# An antibody Fv against a Lysobacter sigma-70 region 4 protein

The target is an RNA polymerase sigma factor 70 region 4 type 2 domain-containing protein from Lysobacter.

Target sequence, whose residues carry no prefix below: MDKERIWSEFVAALDSLPPTTRAVFLLHRLFDANFEDIERTTGVRMEACSRHLDVARRAMFDAAQRQSRASQDDSPQDPMR

Starting Fv, with heavy (H:) and light (L:) chains each numbered sequentially: VH: QVQLVQSGGGVVQPGRSLKLSCLASGYTFTDKRMNWVKQRPGRGLEWIGRINLGIGTVHYNQDFKDRFTISRDKSKNTLYLQMNSLRPEDTAVYYCARSELFFIVDWGQGTLVTVSS VL: DIQMTQSPSTLSASVGDRVTITCKASENVFILLSWYQQKPGKAPKLLIYGASSLQTGVPSRFSGSGSGTDFTLTISSLQPDDFATYYCGQDLDYPVTFGQGTKVEVK

Here is the predicted structure of the unmutated complex.
């Protein structure tokens, strides 16, 4: 149950990413694969793995900013609704 | 119910080595990601590294990688911290800890290592 | 490395007080932020994971909020059992890092 909330947040944050970038992030950060294992498993070159991780972190930054803005909004409506 | 029982600490002279042990029990089908964390007296927490007990991959804090090695024995459900070339600043309590997703959840009782002349 | 900075370093409070501790990350950590309680001679204990989720067995007077870089731990009504040191920790990027700690002590 609590794992469902965390997974839901990841899905929402990573939704805009290419499937390859999501896979590289999850394999490395959650499943502890090193870049050699990722290349062997997915075909993504080792040198590209760092770029995929950077892209994923940026998407999570954008998601965090949306959540932070939403949690600070005491108004029932923002101007753009 | 996960339980982490630590052993192997003690008092040693500078330049010596120690190997710490952490016996994990109560695993059912949970995450196999284990950590070592250092806490100097009166100080905060420093992450040493993480091992995946299943596949053996280790990720280190670079500050520790030159002198400390994390390993495991799958048949004994035990993880180890090998500490070499010990210095007085290595005097600390060392914790093994289990992660679930991206969160350290269960902690061992801690093992005191004292490095002094 | 992502640096985690807690405020305040020490906090004096009375039973019944509302206590607020902040944790600021030098870089985005998303929601991959945990709060720990530690008493002298004991291992840290997980209170909050995922920035705001309460760990099983933790009293409901504890709550967490925030996302990205700014996080807060709140104790709504401080109890005698809550005098301890509190740490935040992030696990978005290696190395895993912790705040320097906030000691909550008797006023």
């Amino acid at each position: 149950m609590d794992k469902e909330r965390i997974w839901s947040e990841f899905v929402a944050a990573l939704d805009s990413l290419p499937p390859t970038t999501r896979a590289v992030f999850l394999l490395h950060r959650l499943f502890d694969a090193n870049f050699e294992d990722i290349e062997r498993t997915t075909g993504v070159r080792m040198e590209a793995c760092s770029r995929h991780l950077d892209v994923a972190r940026r998407a999570m930054f954008d998601a965090a900013q949306r959540q932070s803005r939403a949690s600070q909004d005491d108004s029932p409506q923002d101007p753009m609704r | 119910q996960v339980q982490l029982v630590q052993s192997g600490g003690g008092v040693v002279q500078p330049g010596r080595s120690l190997k710490l042990s952490c016996l994990a029990s109560g695993y059912t089908f949970t995450d196999k990601r284990m950590n070592w964390v250092k806490q100097r007296p009166g100080r905060g927490l420093e992450w040493i590294g993480r091992i995946n007990l299943g596949i053996g991959t280790v990720h280190y804090n670079q500050d520790f990688k030159d002198r400390f090695t994390i390993s495991r024995d799958k048949s004994k459900n035990t993880l180890y911290l090998q500490m070499n070339s010990l210095r007085p600043e290595d005097t600390a309590v060392y914790y093994c800890a289990r992660s679930e997703l991206f969160f350290i959840v269960d902690w061992g009782q801690g093992t005191l290592v004292t490095v002094s002349s | 490395d992502i640096q985690m900075t807690q405020s305040p370093s020490t906090l004096s409070a009375s039973v019944g007080d509302r206590v607020t501790i902040t944790c600021k990350a030098s870089e985005n950590v998303f929601i991959l932020l945990s709060w720990y309680q530690q008493k002298p001679g004991k291992a840290p204990k997980l209170l909050i994971y995922g920035a705001s989720s309460l760990q099983t067995g933790v009293p409901s007077r504890f709550s967490g909020s925030g996302s990205g870089t700014d996080f807060t731990l709140t104790i709504s009504s401080l109890q005698p059992d809550d005098f301890a040191t509190y740490y935040c920790g992030q696990d978005l990027d290696y190395p895993v890092t912790f705040g320097q700690g906030t000691k909550v002590e008797v006023k």

Every structure and outcome here is a computer prediction, and none has been measured in the laboratory.

## The surface around R29 and D32

The first variant is H:N52H + L:D91E. In the starting design, H:N52 hydrogen-bonds to D32, while L:D91 holds R29 through a salt bridge and a backbone hydrogen bond. The result is a large predicted loss. No reliable binding arrangement emerges, so the new contacts cannot be read. Both replacements are larger, and these polar pairings may depend on exact reach.

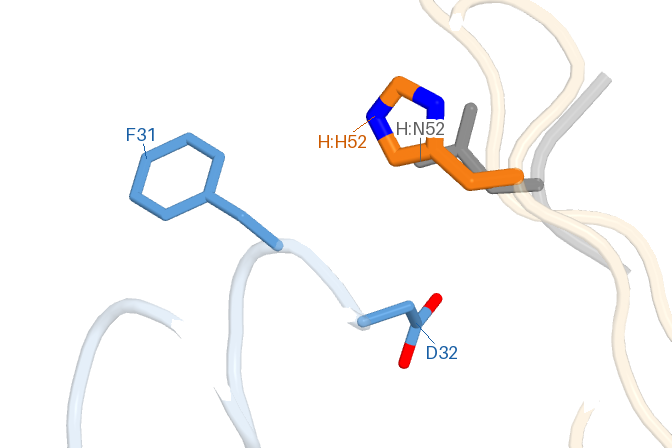
H:N52H near F31 and D32, with the old side chain in gray, the new one in orange and target residues in blue. Here and below, any dashes link polar atoms that lie close in one sampled model; some don't hold up in repeat predictions, and the text doesn't count them.

In H:R33Y + L:F30P, the original arginine forms a salt bridge with D32 and a hydrogen bond to the R29 backbone, and the phenylalanine lies against E9, F10, A13 and M60. This pair also brings a large predicted loss. H:Y33 hydrogen-bonds to D32 but has no charge to offer it, and L:P30 reaches only A13. Either the missing salt bridge or the uncovered, largely nonpolar patch could be responsible.

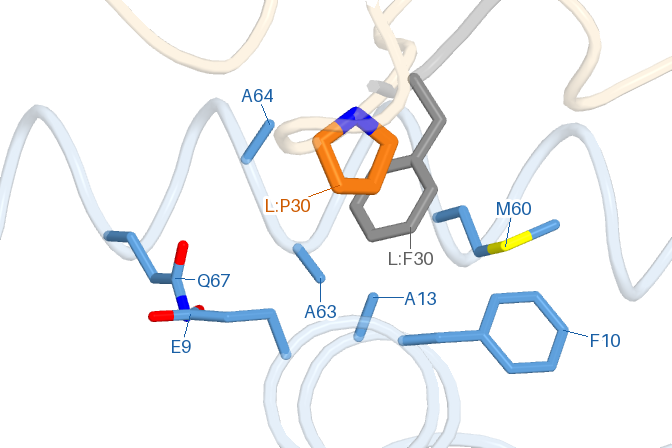
L:F30P with E9, F10, A13, M60 and nearby target residues.

H:F102G + L:S52M alters a CDR-H3 ring nestled among F10, R29 and L30, along with a serine that hydrogen-bonds to R5. The predicted loss is large. Glycine makes no lasting contact, and methionine merely leans on R5. Removing the ring probably leaves a hydrophobic gap, though the lost hydrogen bond may also count.

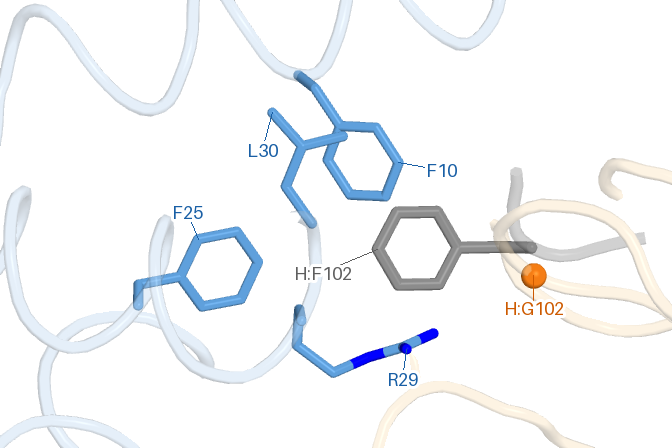
H:F102G beside F10, F25, R29 and L30.

## The R57–A64 face and neighbouring F10

Next comes H:H59T + L:N28W. H:H59 only grazes H28 and D32, and L:N28 rests against F61. The variant earns a predicted gain and becomes the parent sequence, the design that further variants build on and are compared with. H:T59 has no persistent contact, whereas L:W28 spreads over M60, F61 and A64. The broad indole ring suits this hydrophobic helix face and is the likelier source of the gain, although the mutations are not tested separately. The gain comes even as H:E100 loses its salt bridge with K3.

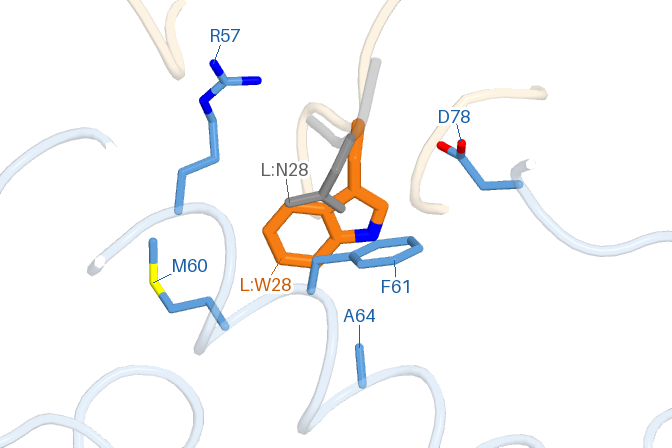
L:N28W with R57, M60, F61, A64 and D78.

L:L32W + L:Y94I replaces a leucine that just brushes F10 and a tyrosine that lies along R29 and hydrogen-bonds to it. A large predicted loss follows. L:W32 reaches I6 and F10, but L:F30 loses F10, H:F102 loses L30, and L:I94 hardly meets R29. The tryptophan may be displacing useful neighbours while the branched isoleucine covers the arginine poorly.

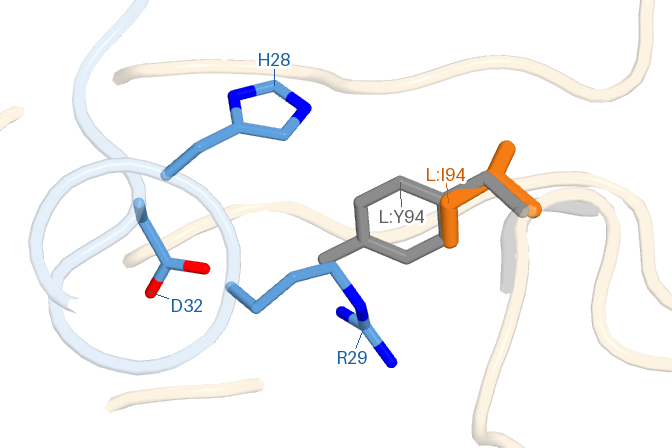
L:Y94I near H28, R29 and D32.

H:F103L + L:L32F changes the same leucine at the edge of F10, together with a heavy-chain ring that covers M1 and I6. Again the predicted loss is large. L:F32 settles against F10, but H:L103 has no stable contact, and H:R33 moves its hydrogen bond from the R29 backbone to that of L30. Leucine, though hydrophobic, may be too small to span M1 and I6.

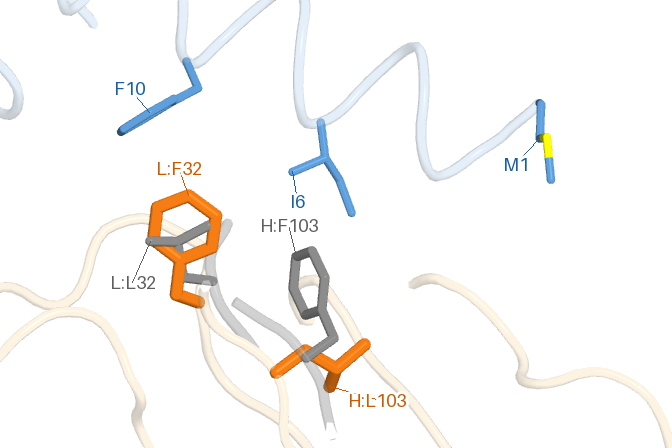
H:F103L + L:L32F with M1, I6 and F10.

With L:W28N + L:D93E, the tryptophan over M60, F61 and A64 reverts to asparagine, and the aspartate paired with R57 grows longer. The outcome is a predicted loss. L:E93 keeps the salt bridge, while L:N28 touches F61 and hydrogen-bonds to the R57 backbone. That bond apparently does not replace the indole's hydrophobic coverage.

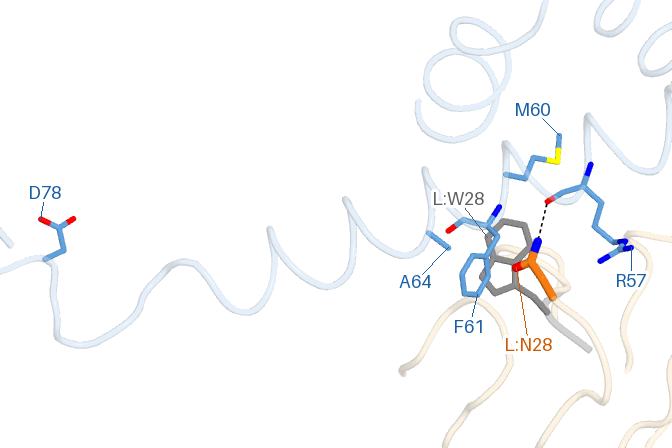
L:W28N among R57, M60, F61, A64 and D78.

H:I55N + L:L92F involves an isoleucine resting on D32 and a leucine that touches R57 while its backbone hydrogen-bonds to R29. This yields a predicted gain, and both mutations join the parent sequence. L:F92 keeps the leucine's contacts and extends to M60, while H:N55 only skims F31 and D32. The ring plausibly covers more of the hydrophobic face, and removing a nonpolar group from beside a carboxylate may help too. A salt bridge from L:E27 to R57 disappears without cancelling the gain.

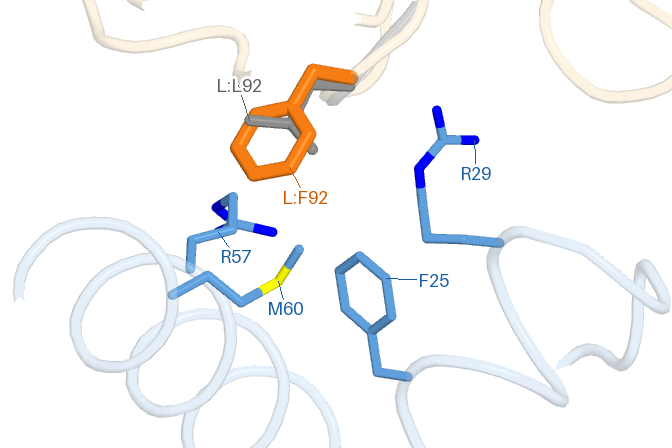
L:L92F with F25, R29, R57 and M60.

L:W28Y + L:G50Y puts tyrosines in place of the indole on M60, F61 and A64 and a glycine whose backbone hydrogen-bonds to R5. The variant suffers a large predicted loss. The binder shifts on the target: L:Y50 meets W7, and L:Y28 keeps F61 and A64 but exchanges M60 for a hydrogen bond to E9. There may be no room for a ring at L:50 in the original arrangement.

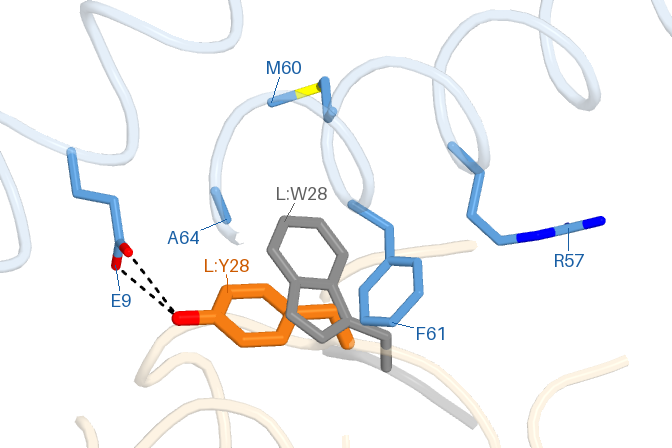
L:W28Y with E9, R57, M60, F61 and A64.

## Polar partners of D32 and R29

H:R33L + L:S52L removes the arginine that binds D32 and the R29 backbone, plus the serine hydroxyl that binds R5. The pair gives a large predicted loss. The leucines still touch D32 and R5, respectively, but cannot hydrogen-bond through their side chains. H:N52 and H:T57 also lose their hydrogen bonds to D32, which suggests that H:R33 helps organize the polar cluster there.

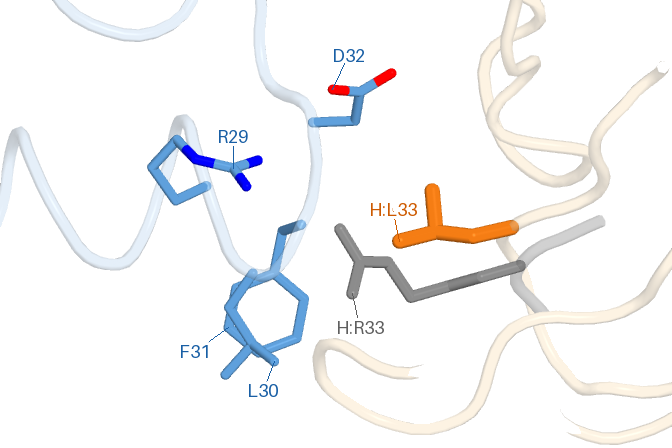
H:R33L beside R29, L30, F31 and D32.

L:L32F + L:Y94L returns to the leucine at the margin of F10 and the tyrosine hydrogen-bonded to R29. The prediction is essentially unchanged, and the parent sequence stays as it is. L:F32 contacts F10, and L:L94 lies along R29 without a hydrogen bond. Unless the two effects cancel, the tyrosine hydroxyl is dispensable as long as R29 stays covered. The tolerance of L:F32 here also points toward H:F103L as the cause of their earlier joint loss.

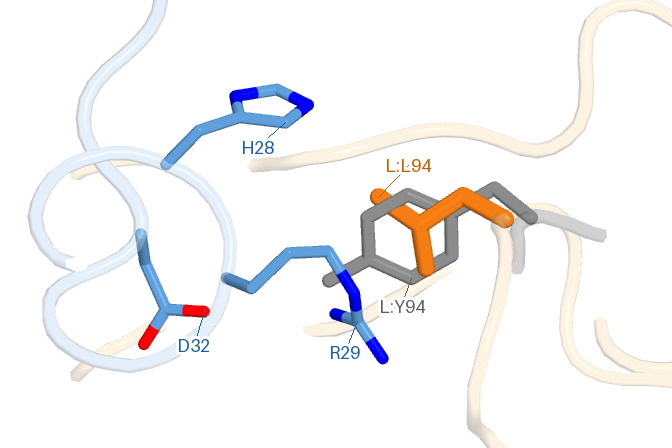
L:Y94L near H28, R29 and D32.

## The target's N terminus

In L:Y49R + L:S53A, the outgoing framework tyrosine covers M1, D2 and I6 and hydrogen-bonds to the D2 backbone, while the serine hydrogen-bonds to R5. A large predicted loss results. L:R49 retains only I6, and L:A53 touches D2 instead of bonding to R5. H:L101 and H:F103 lose I6 and M1, respectively, so the tyrosine may support a cluster shared by both chains.

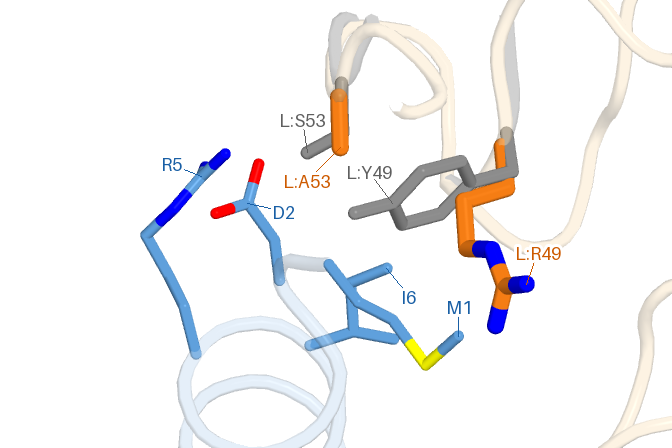
L:Y49R + L:S53A with M1, D2, R5 and I6.

L:Y49R + L:S53T replaces the same tyrosine on M1, D2 and I6, this time with threonine for the serine bound to R5. Here too the predicted loss is large. L:T53 preserves the hydrogen bond, yet L:R49 again reaches only I6 and the same heavy-chain contacts vanish. This implicates the arginine, whose flexible, charged side chain is probably a poor substitute for a flat ring so near K3 and R5.

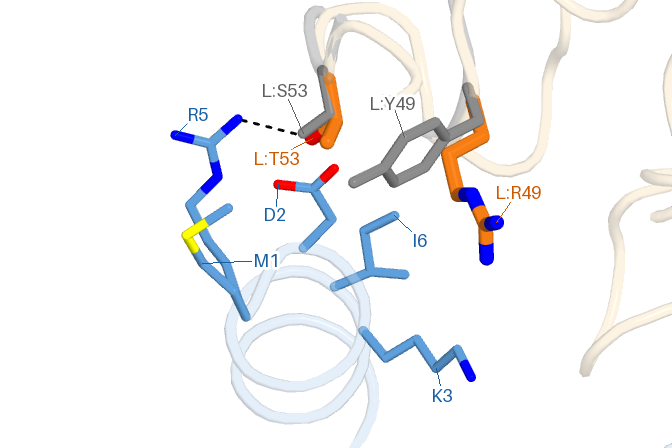
L:Y49R + L:S53T with M1, D2, K3, R5 and I6.

L:Y49F + L:F92I takes away the hydroxyl that binds the D2 backbone and the ring that lies on R57 and M60. The predicted loss is large. L:F49 still covers M1, D2 and I6, without the hydrogen bond. L:I92 keeps R57 and the backbone bond to R29 but falls short of M60. Either small deficit could matter, and the contacts do not fully explain so steep a drop.

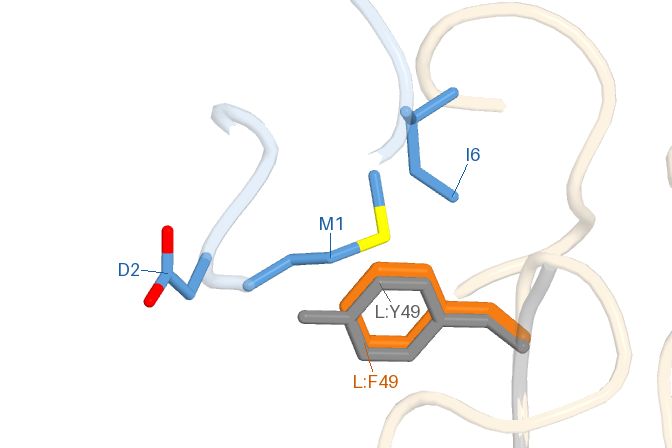
L:Y49F beside M1, D2 and I6.

L:G50Y + L:Y94G swaps residue types between the glycine bonded to R5 and the tyrosine bonded to R29. It produces a large predicted loss. L:G94 leaves R29, and the binder again shifts, with L:Y50 against W7. Both variants containing L:Y50 move the binder, supporting the inference that this position has little space.

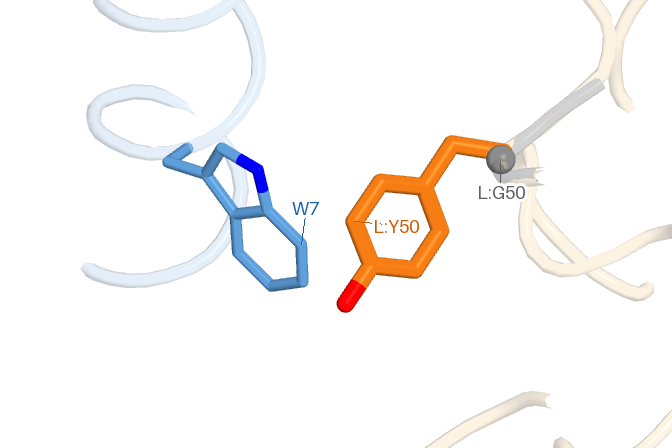
L:G50Y near W7, with the old binder overlaid on the new pose.

## The two flanks of the interface

L:W28N + L:Y94F gives up the indole on M60, F61 and A64 and the hydroxyl that binds R29. The variant registers a predicted loss. L:F94 still lies along R29, while L:N28 touches only F61. Since an earlier variant manages without that hydroxyl, the reduced hydrophobic coverage at L:28 is the likelier cause.

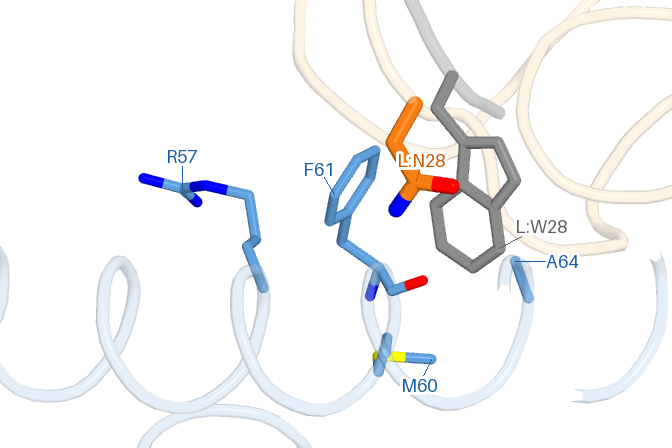
L:W28N with R57, M60, F61 and A64.

H:L101V + L:W28N shortens a leucine that touches I6 and again removes the tryptophan from M60, F61 and A64. This time the predicted loss is large. L:N28 keeps only F61, H:V101 makes no steady contact, and both H:E100 and H:F103 lose M1. The drop exceeds those of the other L:W28N variants, suggesting that the leucine's reach matters in its own right.

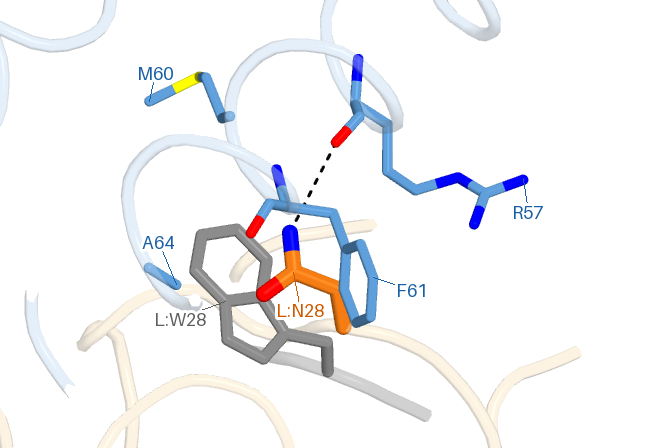
L:W28N shown against R57, M60, F61 and A64.

H:N55K + H:E100S changes an asparagine on the fringe of F31 and D32 and a glutamate that rests against M1 and K3. The outcome is a predicted loss. H:K55 hydrogen-bonds to the F31 backbone and H:S100 to K3, but the serine does not reach M1. The new bonds may not repay the lost contact and the removal of a negative charge near K3.

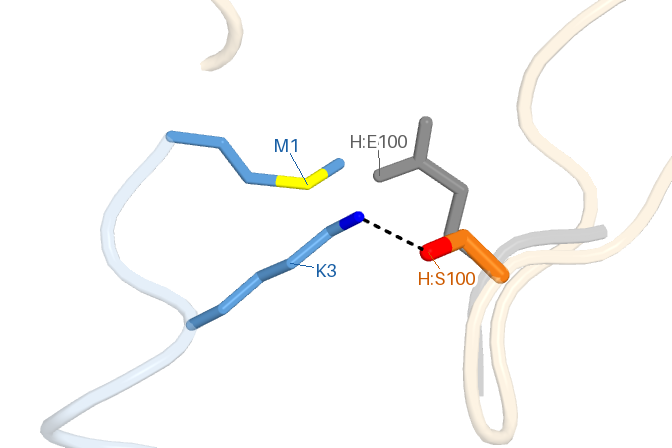
H:E100S beside M1 and K3.

## The whole interface

The best design carries H:I55N + H:H59T + L:N28W + L:L92F. It shows a large predicted gain over the start, and its interface is modelled with confidence.

Final sequence: VH: QVQLVQSGGGVVQPGRSLKLSCLASGYTFTDKRMNWVKQRPGRGLEWIGRINLGNGTVTYNQDFKDRFTISRDKSKNTLYLQMNSLRPEDTAVYYCARSELFFIVDWGQGTLVTVSS VL: DIQMTQSPSTLSASVGDRVTITCKASEWVFILLSWYQQKPGKAPKLLIYGASSLQTGVPSRFSGSGSGTDFTLTISSLQPDDFATYYCGQDFDYPVTFGQGTKVEVK

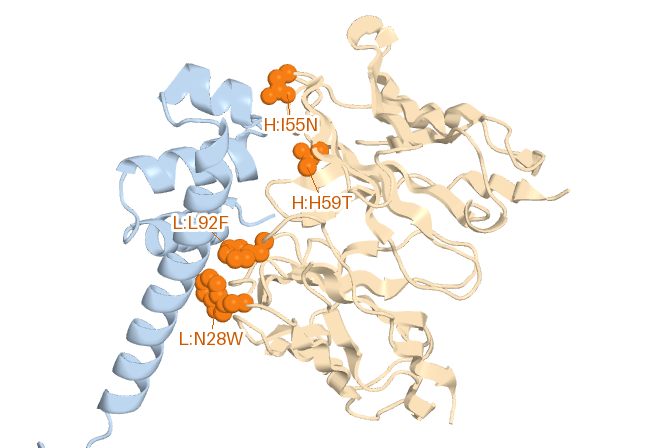
The final complex, with the target in pale blue, the binder in pale orange and side chains that differ from the start as orange spheres.

The predictions favor broad aromatic coverage of the target's hydrophobic patches, although the paired mutations leave each residue's share uncertain. Tryptophan at L:28 and phenylalanine at L:92 suit the face formed by M60, F61 and A64, and L:F30 and H:F102 cover the area around F10. At the N terminus, L:Y49, H:L101 and H:F103 together enclose M1 and I6, with H:E100 alongside K3.

Around these patches, the favored designs keep closely matched polar partners: H:R33 and H:N52 for D32, L:D91 for R29, an acidic residue at L:93 for R57, and small hydroxyl side chains at L:52 and L:53 for R5. L:94 appears to need a side chain that lies along R29, more than it needs a hydroxyl.

The predictions argue against a bulky ring at L:50, tryptophan at L:32, arginine at L:49, an uncharged residue at H:33 and smaller hydrophobic residues in CDR-H3. An added hydrogen bond does not appear to make up for lost hydrophobic coverage on this target.